A Nanobody against a Bacteroidales HD Domain Protein

On one helix of this target, a lysine stands between greasy and polar neighbors. Its long side chain can lie against nonpolar groups, while its positive charge calls for polar or acidic partners. The target is an HD domain protein from Bacteroidales, and the binder is a nanobody, a single antibody domain that reaches its target through three loops, CDR1 to CDR3. Both chains are numbered sequentially.

Target sequence: MLGNQEKSIVQCAAALACQLHRGQVDKAGVDYFTGHLTTVAKMGSTWQEQIIGYLHDASEDTPNSVEQVLNLLDEKLESLLSDSDREEFTVALRLLNHHLAPDRETYIQRIKRNALAKAVKMHDLTHNMDLSRLPNPTRKDYERVKRYKKEYDYLSKL
Starting nanobody sequence: QVQLVESGGGVVQTGDSLMLSCTVSGHEAEFGTMGWFRQTPRKQREFVAAILLLLNKIIYGNSVKGRFTVSRDNAKNMVYLRMNSLKPEDTAVYFCAVSWSVLFPLLKEEGWKYWGQGTQVTVSS

Here is the predicted structure of the unmutated complex.
């Protein structure tokens, strides 16, 4: 169960994600914050997983670097994020931005080595593999889920 | 197009075991959640068990947990429900079902897309 301070930080991350992704929709036209980001965050078992769940696409899908995202989070916080928590979040968010890796295989391999990034990526893959979100899945959708299943299984191994 | 055919139902006595089978066809079946529901004449279908294939997870309904086991034979595209320590309360028509969802409430029938015809299980006192 989250303490009051941890709940406050998670709420600030949610508010930031809502602001940064305003107007964005997923492949099915569902609001990106209330749909995908909130779903991924709520799969988190720790406050860190929930924060990173809300923010995992911010530097990938908005014109903000990981550093800028965390500066914006700090502005919403009344100086609650410790240096070690900020470093942990920086590492996880950089790993989760696929543009910072040379290819998809390397992206997933690097994520596997970091427990926080791995947990969030597995939640992300879980939501992205849910074909019920698509009214008429195509052959490309099934092939994409096959790739995600391979990545999920790789990440789930010790 | 997914098709499901249940088999293995019958009449047994309290305390017996029984195994139900579901043959699942259609190339899209591997992307789904596969499960079992049961129904008595005056009730909604009750969730029994499911295999979430994409997540490698198995979920059981509270009334059957510890007594029933669900499994899959990937090579034969079959899903099984082994029912141990059967009680008269387990008497029902058992349905195999498939859903493409991994996140919706699996305990309710509304989210399941494809259903078999059902097989009767009767547990005598």
């Amino acid at each position: 169960m989250l303490g009051n301070q941890e709940k406050s930080i998670v709420q600030c991350a949610a508010a930031l994600a809502c602001q940064l992704h305003r107007g964005q929709v997923d492949k099915a036209g569902v609001d990106y914050f209330t749909g995908h980001l909130t779903t991924v965050a709520k799969m988190g078992s720790t406050w860190q997983e929930q924060i990173i769940g809300y923010l995992h696409d911010a530097s990938e899908d908005t014109p903000n670097s990981v550093e800028q995202v965390l500066n914006l989070l700090d502005e919403k916080l009344e100086s609650l994020l410790s240096d070690s928590d900020r470093e942990e979040f920086t590492v996880a968010l950089r790993l989760l931005n696929h543009h910072l890796a040379p290819d998809r295989e390397t992206y997933i391999q690097r994520i596997k080595r970091n427990a926080l990034a791995k947990a969030v990526k597995m939640h992300d893959l879980t939501h992205n593999m849910d074909l019920s979100r698509l009214p008429n899945p195509t052959r490309k959708d099934y092939e994409r889920v096959k790739r995600y299943k391979k990545e999920y299984d790789y990440l789930s191994k010790l | 197009q997914v098709q499901l055919v249940e088999s293995g139902g019958g009449v047994v006595q309290t305390g017996d075991s029984l195994m139900l089978s579901c043959t699942v066809s259609g190339h899209e079946a591997e992307f789904g959640t596969m499960g079992w529901f049961r129904q008595t004449p005056r009730k909604q279908r009750e969730f029994v068990a499911a295999i979430l294939l994409l997540l490698n997870k198995i979920i059981y309904g509270n009334s059957v947990k510890g007594r029933f086991t669900v499994s899959r034979d990937n090579a034969k595209n079959m899903v099984y429900l082994r029912m141990n320590s059967l009680k008269p309360e387990d008497t029902a028509v058992y349905f195999c079902a498939v859903s493409w969802s991994v996140l919706f409430p699996l305990l309710k029938e509304e989210g399941w897309k494809y259903w078999g015809q059902g097989t009767q299980v009767t547990v005598s006192s």

The lysine is Lys149 of the target. In the starting design, binder Leu54 packs against it, the backbones of Leu53 and Leu54 hydrogen-bond to it, and Asn56 hydrogen-bonds to both it and target Asp153. Nearby, binder Phe31 lies against target Leu131, Tyr142, Val145 and Lys146, while the CDR3 loop covers the stretch from Thr126 to Ser132. All structures here are computed, and each change in binding is inferred from how a structure prediction model scores the variant's interface; nothing is measured.

Trial 1. The starting design, which is the first working design, receives p.Leu55Phe, p.Asn56Leu and p.Leu103Tyr together. The set is predicted to be severely damaging and is set aside. Leu55 had packed on target Thr126 and Tyr152, Asn56 had bonded to Lys149 and Asp153, and Leu103 had rested on Met43 and His127. The model no longer places the variant with confidence. Leucine cannot replace asparagine's polar bonds, which may contribute, but the three effects cannot be separated.

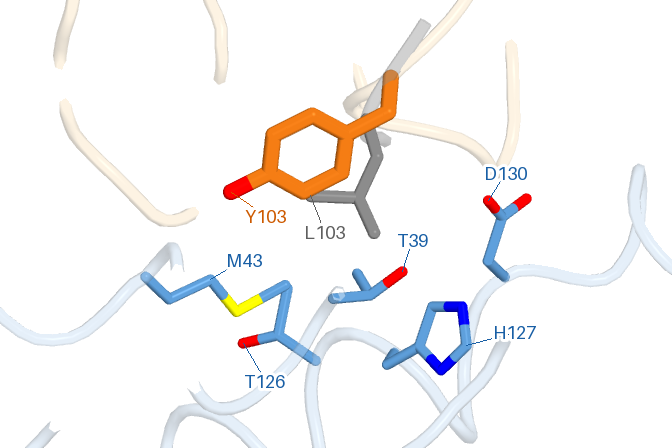
Close-up of p.Leu103Tyr, with the old side chain gray, the new one orange, and target residues Thr39, Met43, Thr126, His127 and Asp130 blue. Each close-up shows one of several predicted models, with close polar atoms joined by dashes; the text counts only contacts that most of the models share.

Trial 2. Two substitutions, p.Leu55Tyr in CDR2 and p.Trp100Leu in CDR3, enter the working design. The pair ranks far worse, so the starting design stays. Trp100 had packed on target Leu131 and Ser132, and Leu55 on Thr126 and Tyr152; neither contact survives in a reliable pose. Leucine is smaller than tryptophan and may cover less of the target, though the tyrosine could equally be at fault.

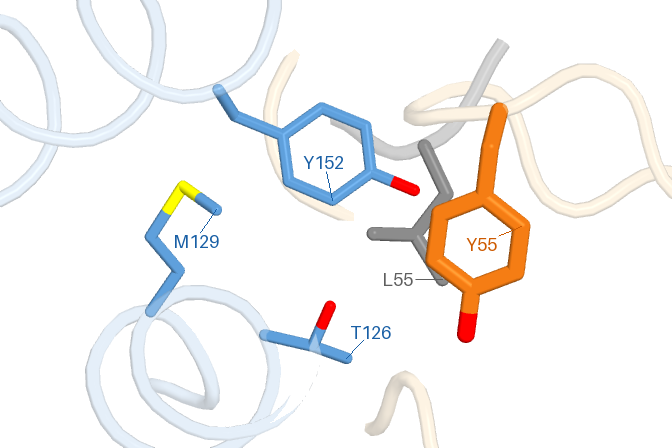
Close-up of p.Leu55Tyr beside target residues Thr126, Met129 and Tyr152.

Trial 3. Here p.Phe31Trp in CDR1 is joined by p.Leu55Ala in CDR2. Affinity is expected to be greatly reduced, and the working design is unchanged. Phe31 had touched target Leu131, Tyr142, Val145 and Lys146, and the model finds no dependable replacement for that packing. Alanine is also much smaller than leucine, which plausibly weakens the contact with Thr126 and Tyr152. Which change matters more is unknown.

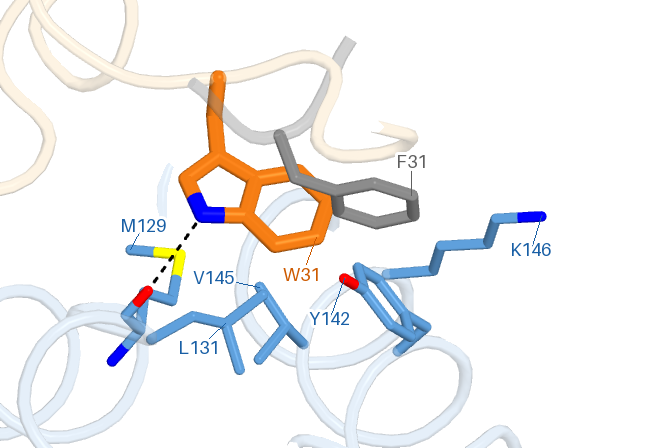
Close-up of p.Phe31Trp beside target residues Met129, Leu131, Tyr142, Val145 and Lys146.

Trial 4. A single substitution, p.Leu103Thr, is made in CDR3. It is predicted to be tolerated, ranking about level with the working design, and is not carried forward. Leu103 had packed on target Met43 and His127. Thr103 keeps His127, loses Met43, and gains hydrogen bonding to Asp130, including one bond from its backbone. The new polar contact probably offsets the lost nonpolar one.

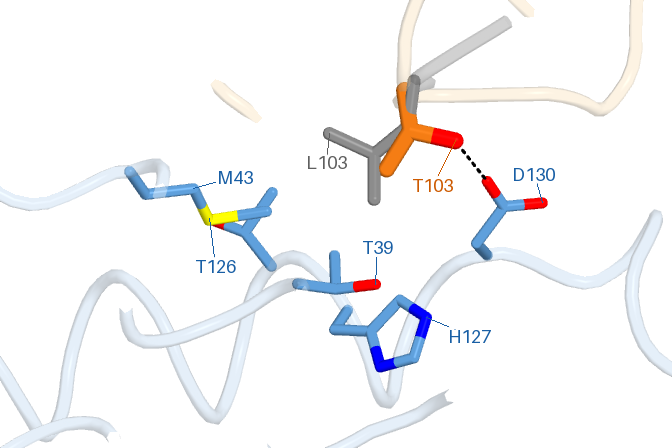
Close-up of p.Leu103Thr beside target residues Thr39, Met43, Thr126, His127 and Asp130.

Trial 5. The same p.Leu103Thr returns with p.Glu28Gly and p.Leu53Glu. Together they are predicted to be advantageous, and this variant becomes the working design. Gly28 almost gives up the contact Glu28 made with target Tyr142. Glu53 keeps the backbone hydrogen bond to Lys149, and its negative charge may suit that lysine. Thr103 now packs on Met43 and bonds to Asp130. Since threonine alone made little difference in Trial 4, the gain seems to need at least one of the other two changes, but which one is unresolved.

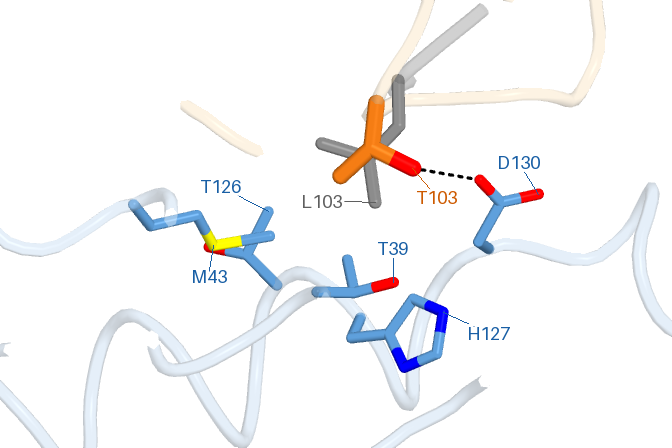
Close-up of p.Leu103Thr, made with two other substitutions, beside target residues Thr39, Met43, Thr126, His127 and Asp130.

Trial 6. The new working design takes p.Gly28Asp, p.Phe31Leu and p.Glu53Ile. This variant is a much poorer predicted binder and is dropped. The model gives no trustworthy pose, so the fate of Phe31's packing and of the backbone bond to target Lys149 is unclear. Leucine is nonpolar like phenylalanine but lacks its aromatic ring, a possible weakness beside Tyr142. The other two changes may also contribute.

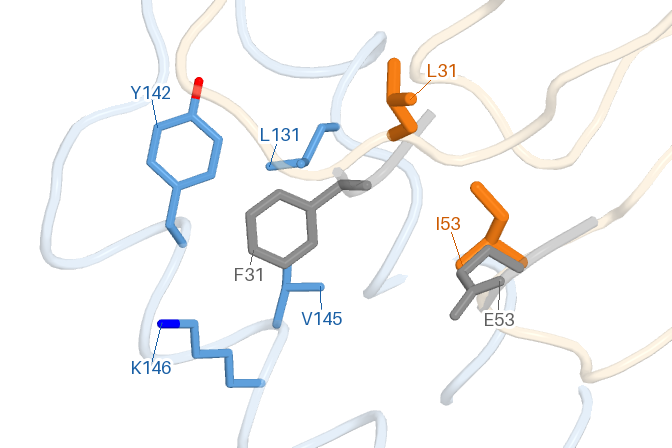
Close-up of p.Phe31Leu and p.Glu53Ile, laid onto the earlier design's pose, beside target residues Leu131, Tyr142, Val145 and Lys146.

Trial 7. Positions 31 and 53 change again, now as p.Phe31Gln with p.Glu53Ala. The pair is predicted to be very harmful, and the working design stands. Glutamine is polar and non-aromatic, so it is likely a poor substitute for phenylalanine against target Leu131, Tyr142 and Val145. Alanine also removes the negative charge near Lys149, and the trial cannot divide the loss between them.

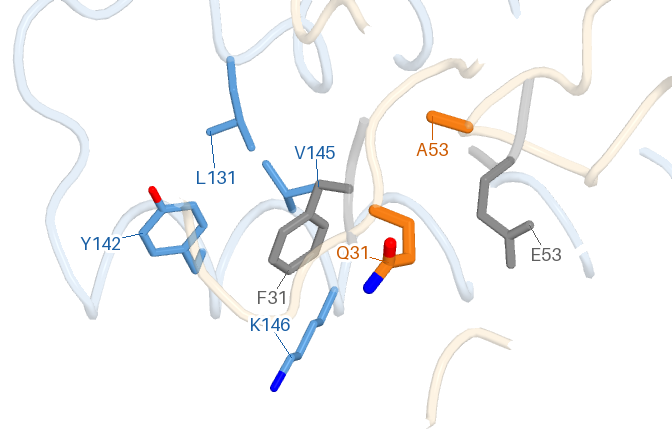
Close-up of p.Phe31Gln and p.Glu53Ala, laid onto the earlier design's pose, beside target residues Leu131, Tyr142, Val145 and Lys146.

Trial 8. Only p.Leu55Gly is made, in CDR2. It ranks far worse and is not kept. Because nothing else changes, the predicted loss belongs to this position. Leu55 had packed on target Thr126 and Tyr152; glycine has no side chain with which to do so, which probably explains much of the result.

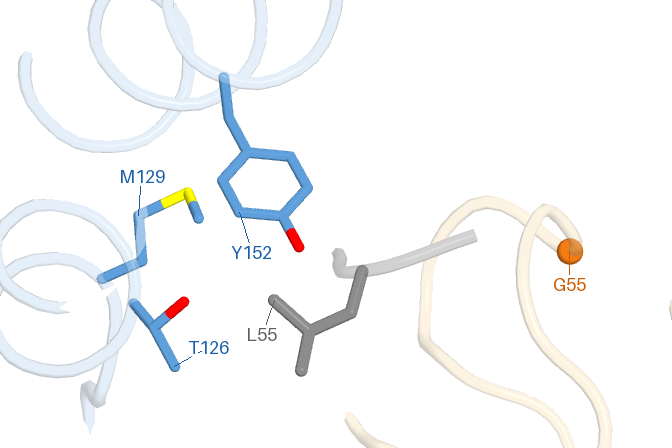
Close-up of p.Leu55Gly, laid onto the earlier design's pose, beside target residues Thr126, Met129 and Tyr152.

Trial 9. The substitutions are p.Gly28Val in CDR1 and p.Trp100Tyr and p.Ser101Tyr in CDR3. As a set they are expected to reduce affinity sharply, and the working design remains. In it, Trp100 packs on target Leu131 and Ser132 and pairs with both through backbone hydrogen bonds, while Ser101 bonds to Asp130. Replacing small Ser101 with bulky tyrosine may crowd this region, but no single change can be blamed.

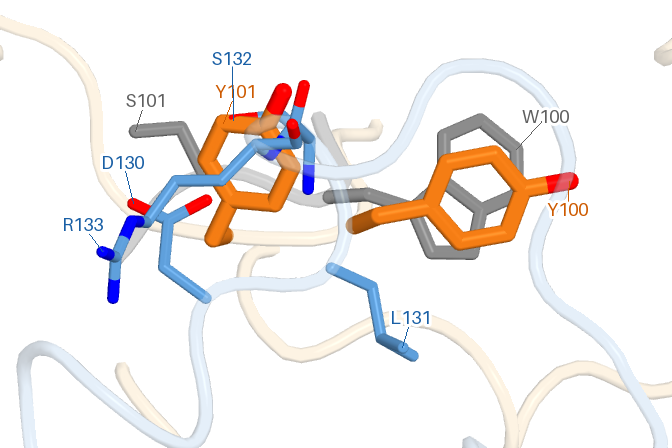
Close-up of p.Trp100Tyr and p.Ser101Tyr, laid onto the earlier design's pose, beside target residues Asp130, Leu131, Ser132 and Arg133.

Trial 10. In CDR3, p.Val102Leu is made alone. It is predicted to be helpful and joins the working design. Val102 packed on target Thr126 and Asp130 and held Asp130 with a backbone hydrogen bond. Leu102 keeps all of this and adds packing on Met129. The larger nonpolar side chain likely suits that nonpolar neighbor.

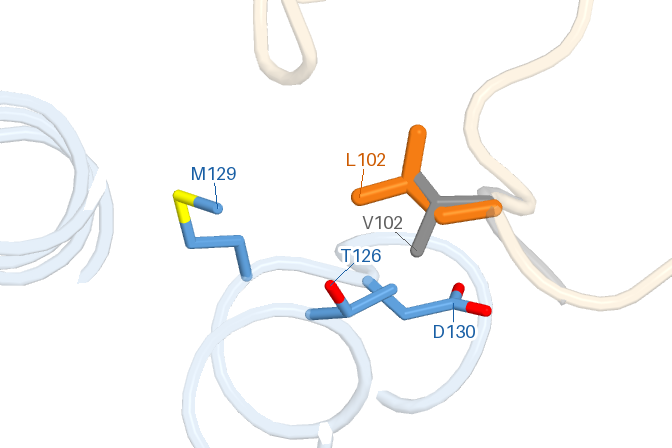
Close-up of p.Val102Leu beside target residues Thr126, Met129 and Asp130.

Trial 11. The lone change is p.Thr33Val in CDR1. Although it is similar in size, valine is predicted to be severely damaging here, and Thr33 is retained. Thr33 has no steady contact with the target, so the contacts do not explain the result. Losing the polar hydroxyl might disturb the binder itself, but that is only a possibility.

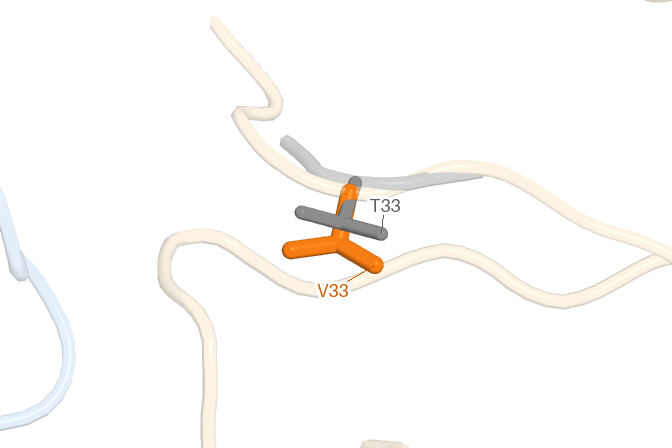
Close-up of p.Thr33Val, laid onto the earlier design's pose, with no target residue close enough to be drawn.

Trial 12. Two CDR3 positions change, through p.Ser99Thr and p.Pro105Asp. The pair is a better predicted binder and becomes the working design. Neither position steadily touches the target before or after, and Trp100 even loses its backbone hydrogen bond with target Ser132. The contacts therefore leave the gain unexplained, and the two substitutions are not tested apart.

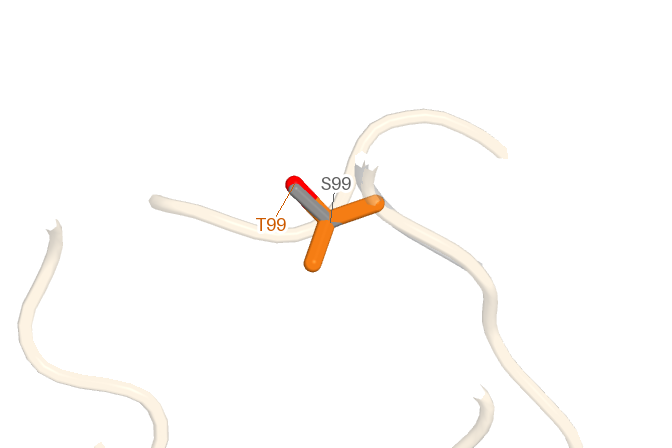
Close-up of p.Ser99Thr, with no target residue close enough to be drawn.

Trial 13. A larger nonpolar side chain enters CDR1 through p.Ala29Leu. The change is predicted to be harmless but brings no clear gain, so the working design keeps Ala29. Neither residue steadily meets the target. Binder His27 loses its packing on target Tyr142, a loss that apparently costs little overall.

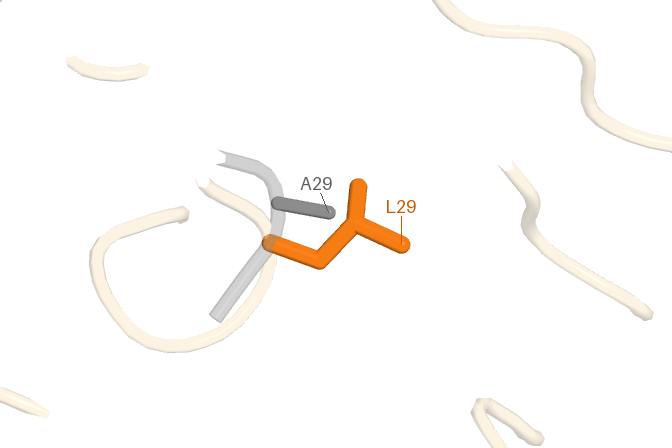
Close-up of p.Ala29Leu, with no target residue close enough to be drawn.

Trial 14. This variant combines p.Asn56Tyr with p.Ser101Gly and p.Thr103Gln. It ranks far below the working design and goes no further. Asn56 had bonded to target Lys149 and Asp153, Ser101 had only grazed Asp130 and Ser132, and Thr103 had packed on Thr39. Tyrosine's bulk may not fit where the smaller asparagine sat, but the three changes remain entangled.

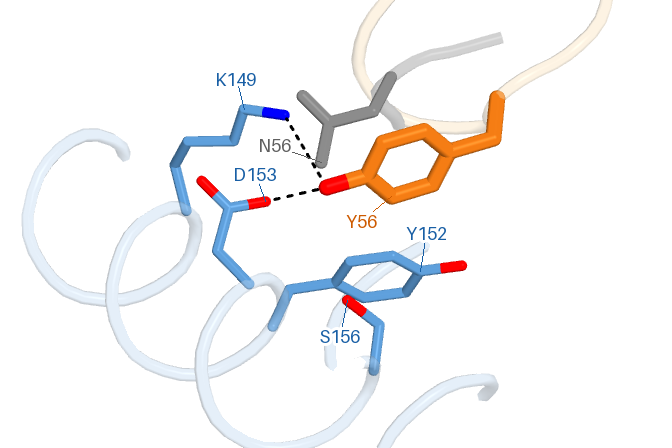
Close-up of p.Asn56Tyr beside target residues Lys149, Tyr152, Asp153 and Ser156.

Trial 15. The substitutions p.Leu54Lys and p.Leu102Ile are made together. They are predicted to be strongly damaging, and both leucines stay. Leu54 packs on target Met129, Val145 and Lys149. A lysine there would bring a second positive charge close to Lys149, a likely source of repulsion, though isoleucine's share of the loss is unknown.

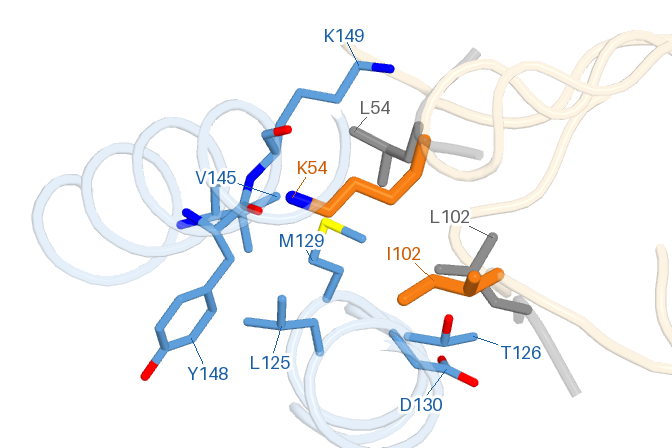
Close-up of p.Leu54Lys and p.Leu102Ile, laid onto the earlier design's pose, beside target residues Leu125, Thr126, Met129, Asp130, Val145, Tyr148 and Lys149.

Trial 16. Position 102 is changed by itself, through p.Leu102Ser. The result is a far poorer predicted binder, and Leu102 is kept. Ser102 retains the backbone hydrogen bond to target Asp130 and adds another bond to it, but packing on Thr126 and Met129 disappears. The added polar contact evidently does not make up for the lost nonpolar one.

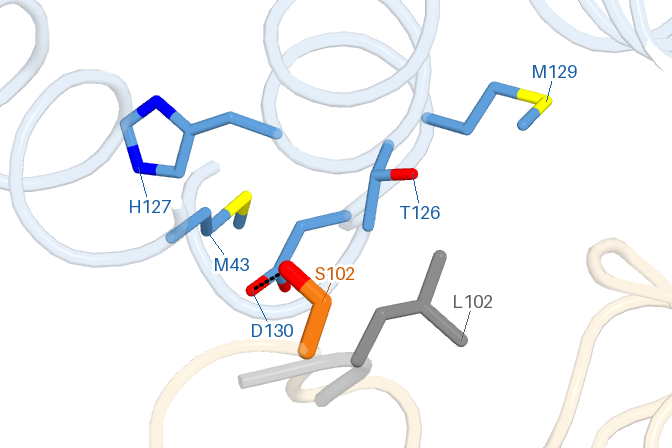
Close-up of p.Leu102Ser beside target residues Met43, Thr126, His127, Met129 and Asp130.

The best design overall is therefore the one reached in Trial 12. It carries p.Glu28Gly, p.Leu53Glu, p.Ser99Thr, p.Val102Leu, p.Leu103Thr and p.Pro105Asp, and is predicted to bind far better than the starting design.

Final nanobody sequence: QVQLVESGGGVVQTGDSLMLSCTVSGHGAEFGTMGWFRQTPRKQREFVAAILELLNKIIYGNSVKGRFTVSRDNAKNMVYLRMNSLKPEDTAVYFCAVTWSLTFDLLKEEGWKYWGQGTQVTVSS

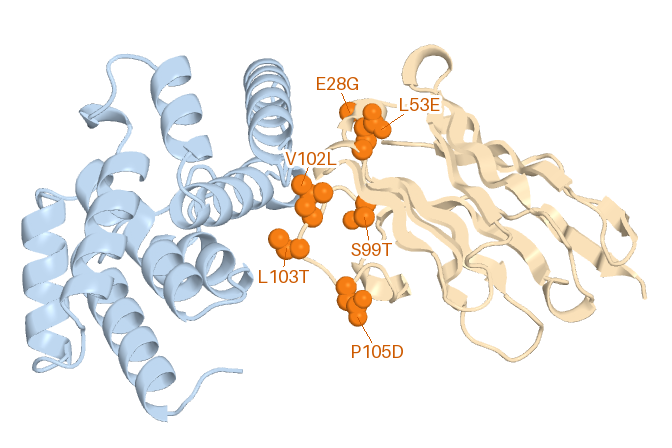
The whole final complex, with the target pale blue, the binder pale orange, and the side chains that differ from the start shown as orange spheres.

What this target wants, as far as the predictions show, is a nonpolar core with polar contacts around it. The clearest evidence is at binder positions 55 and 102. Leu55 sits against target Thr126 and Tyr152, and removing its side chain is predicted to be very costly. Leu102 meets Thr126, Met129 and Asp130; there leucine is favored over valine and strongly over serine.

Other positions are supported less directly. The predictions favor keeping aromatic Phe31 and Trp100, nonpolar Leu54 and polar Asn56, since every variant that alters them ranks far worse, but always alongside other changes. Glu53 accompanies a gain near Lys149 without proof that its charge is the cause. Position 103 accepts threonine in place of leucine, while Thr33 is best left alone even though it makes no steady contact.

The predictions advise against shrinking Leu55 or placing a small polar side chain at 102. Added positive charge beside Lys149, and bulky residues at 56 or 101, also look risky, though those cases remain unseparated from their companion substitutions.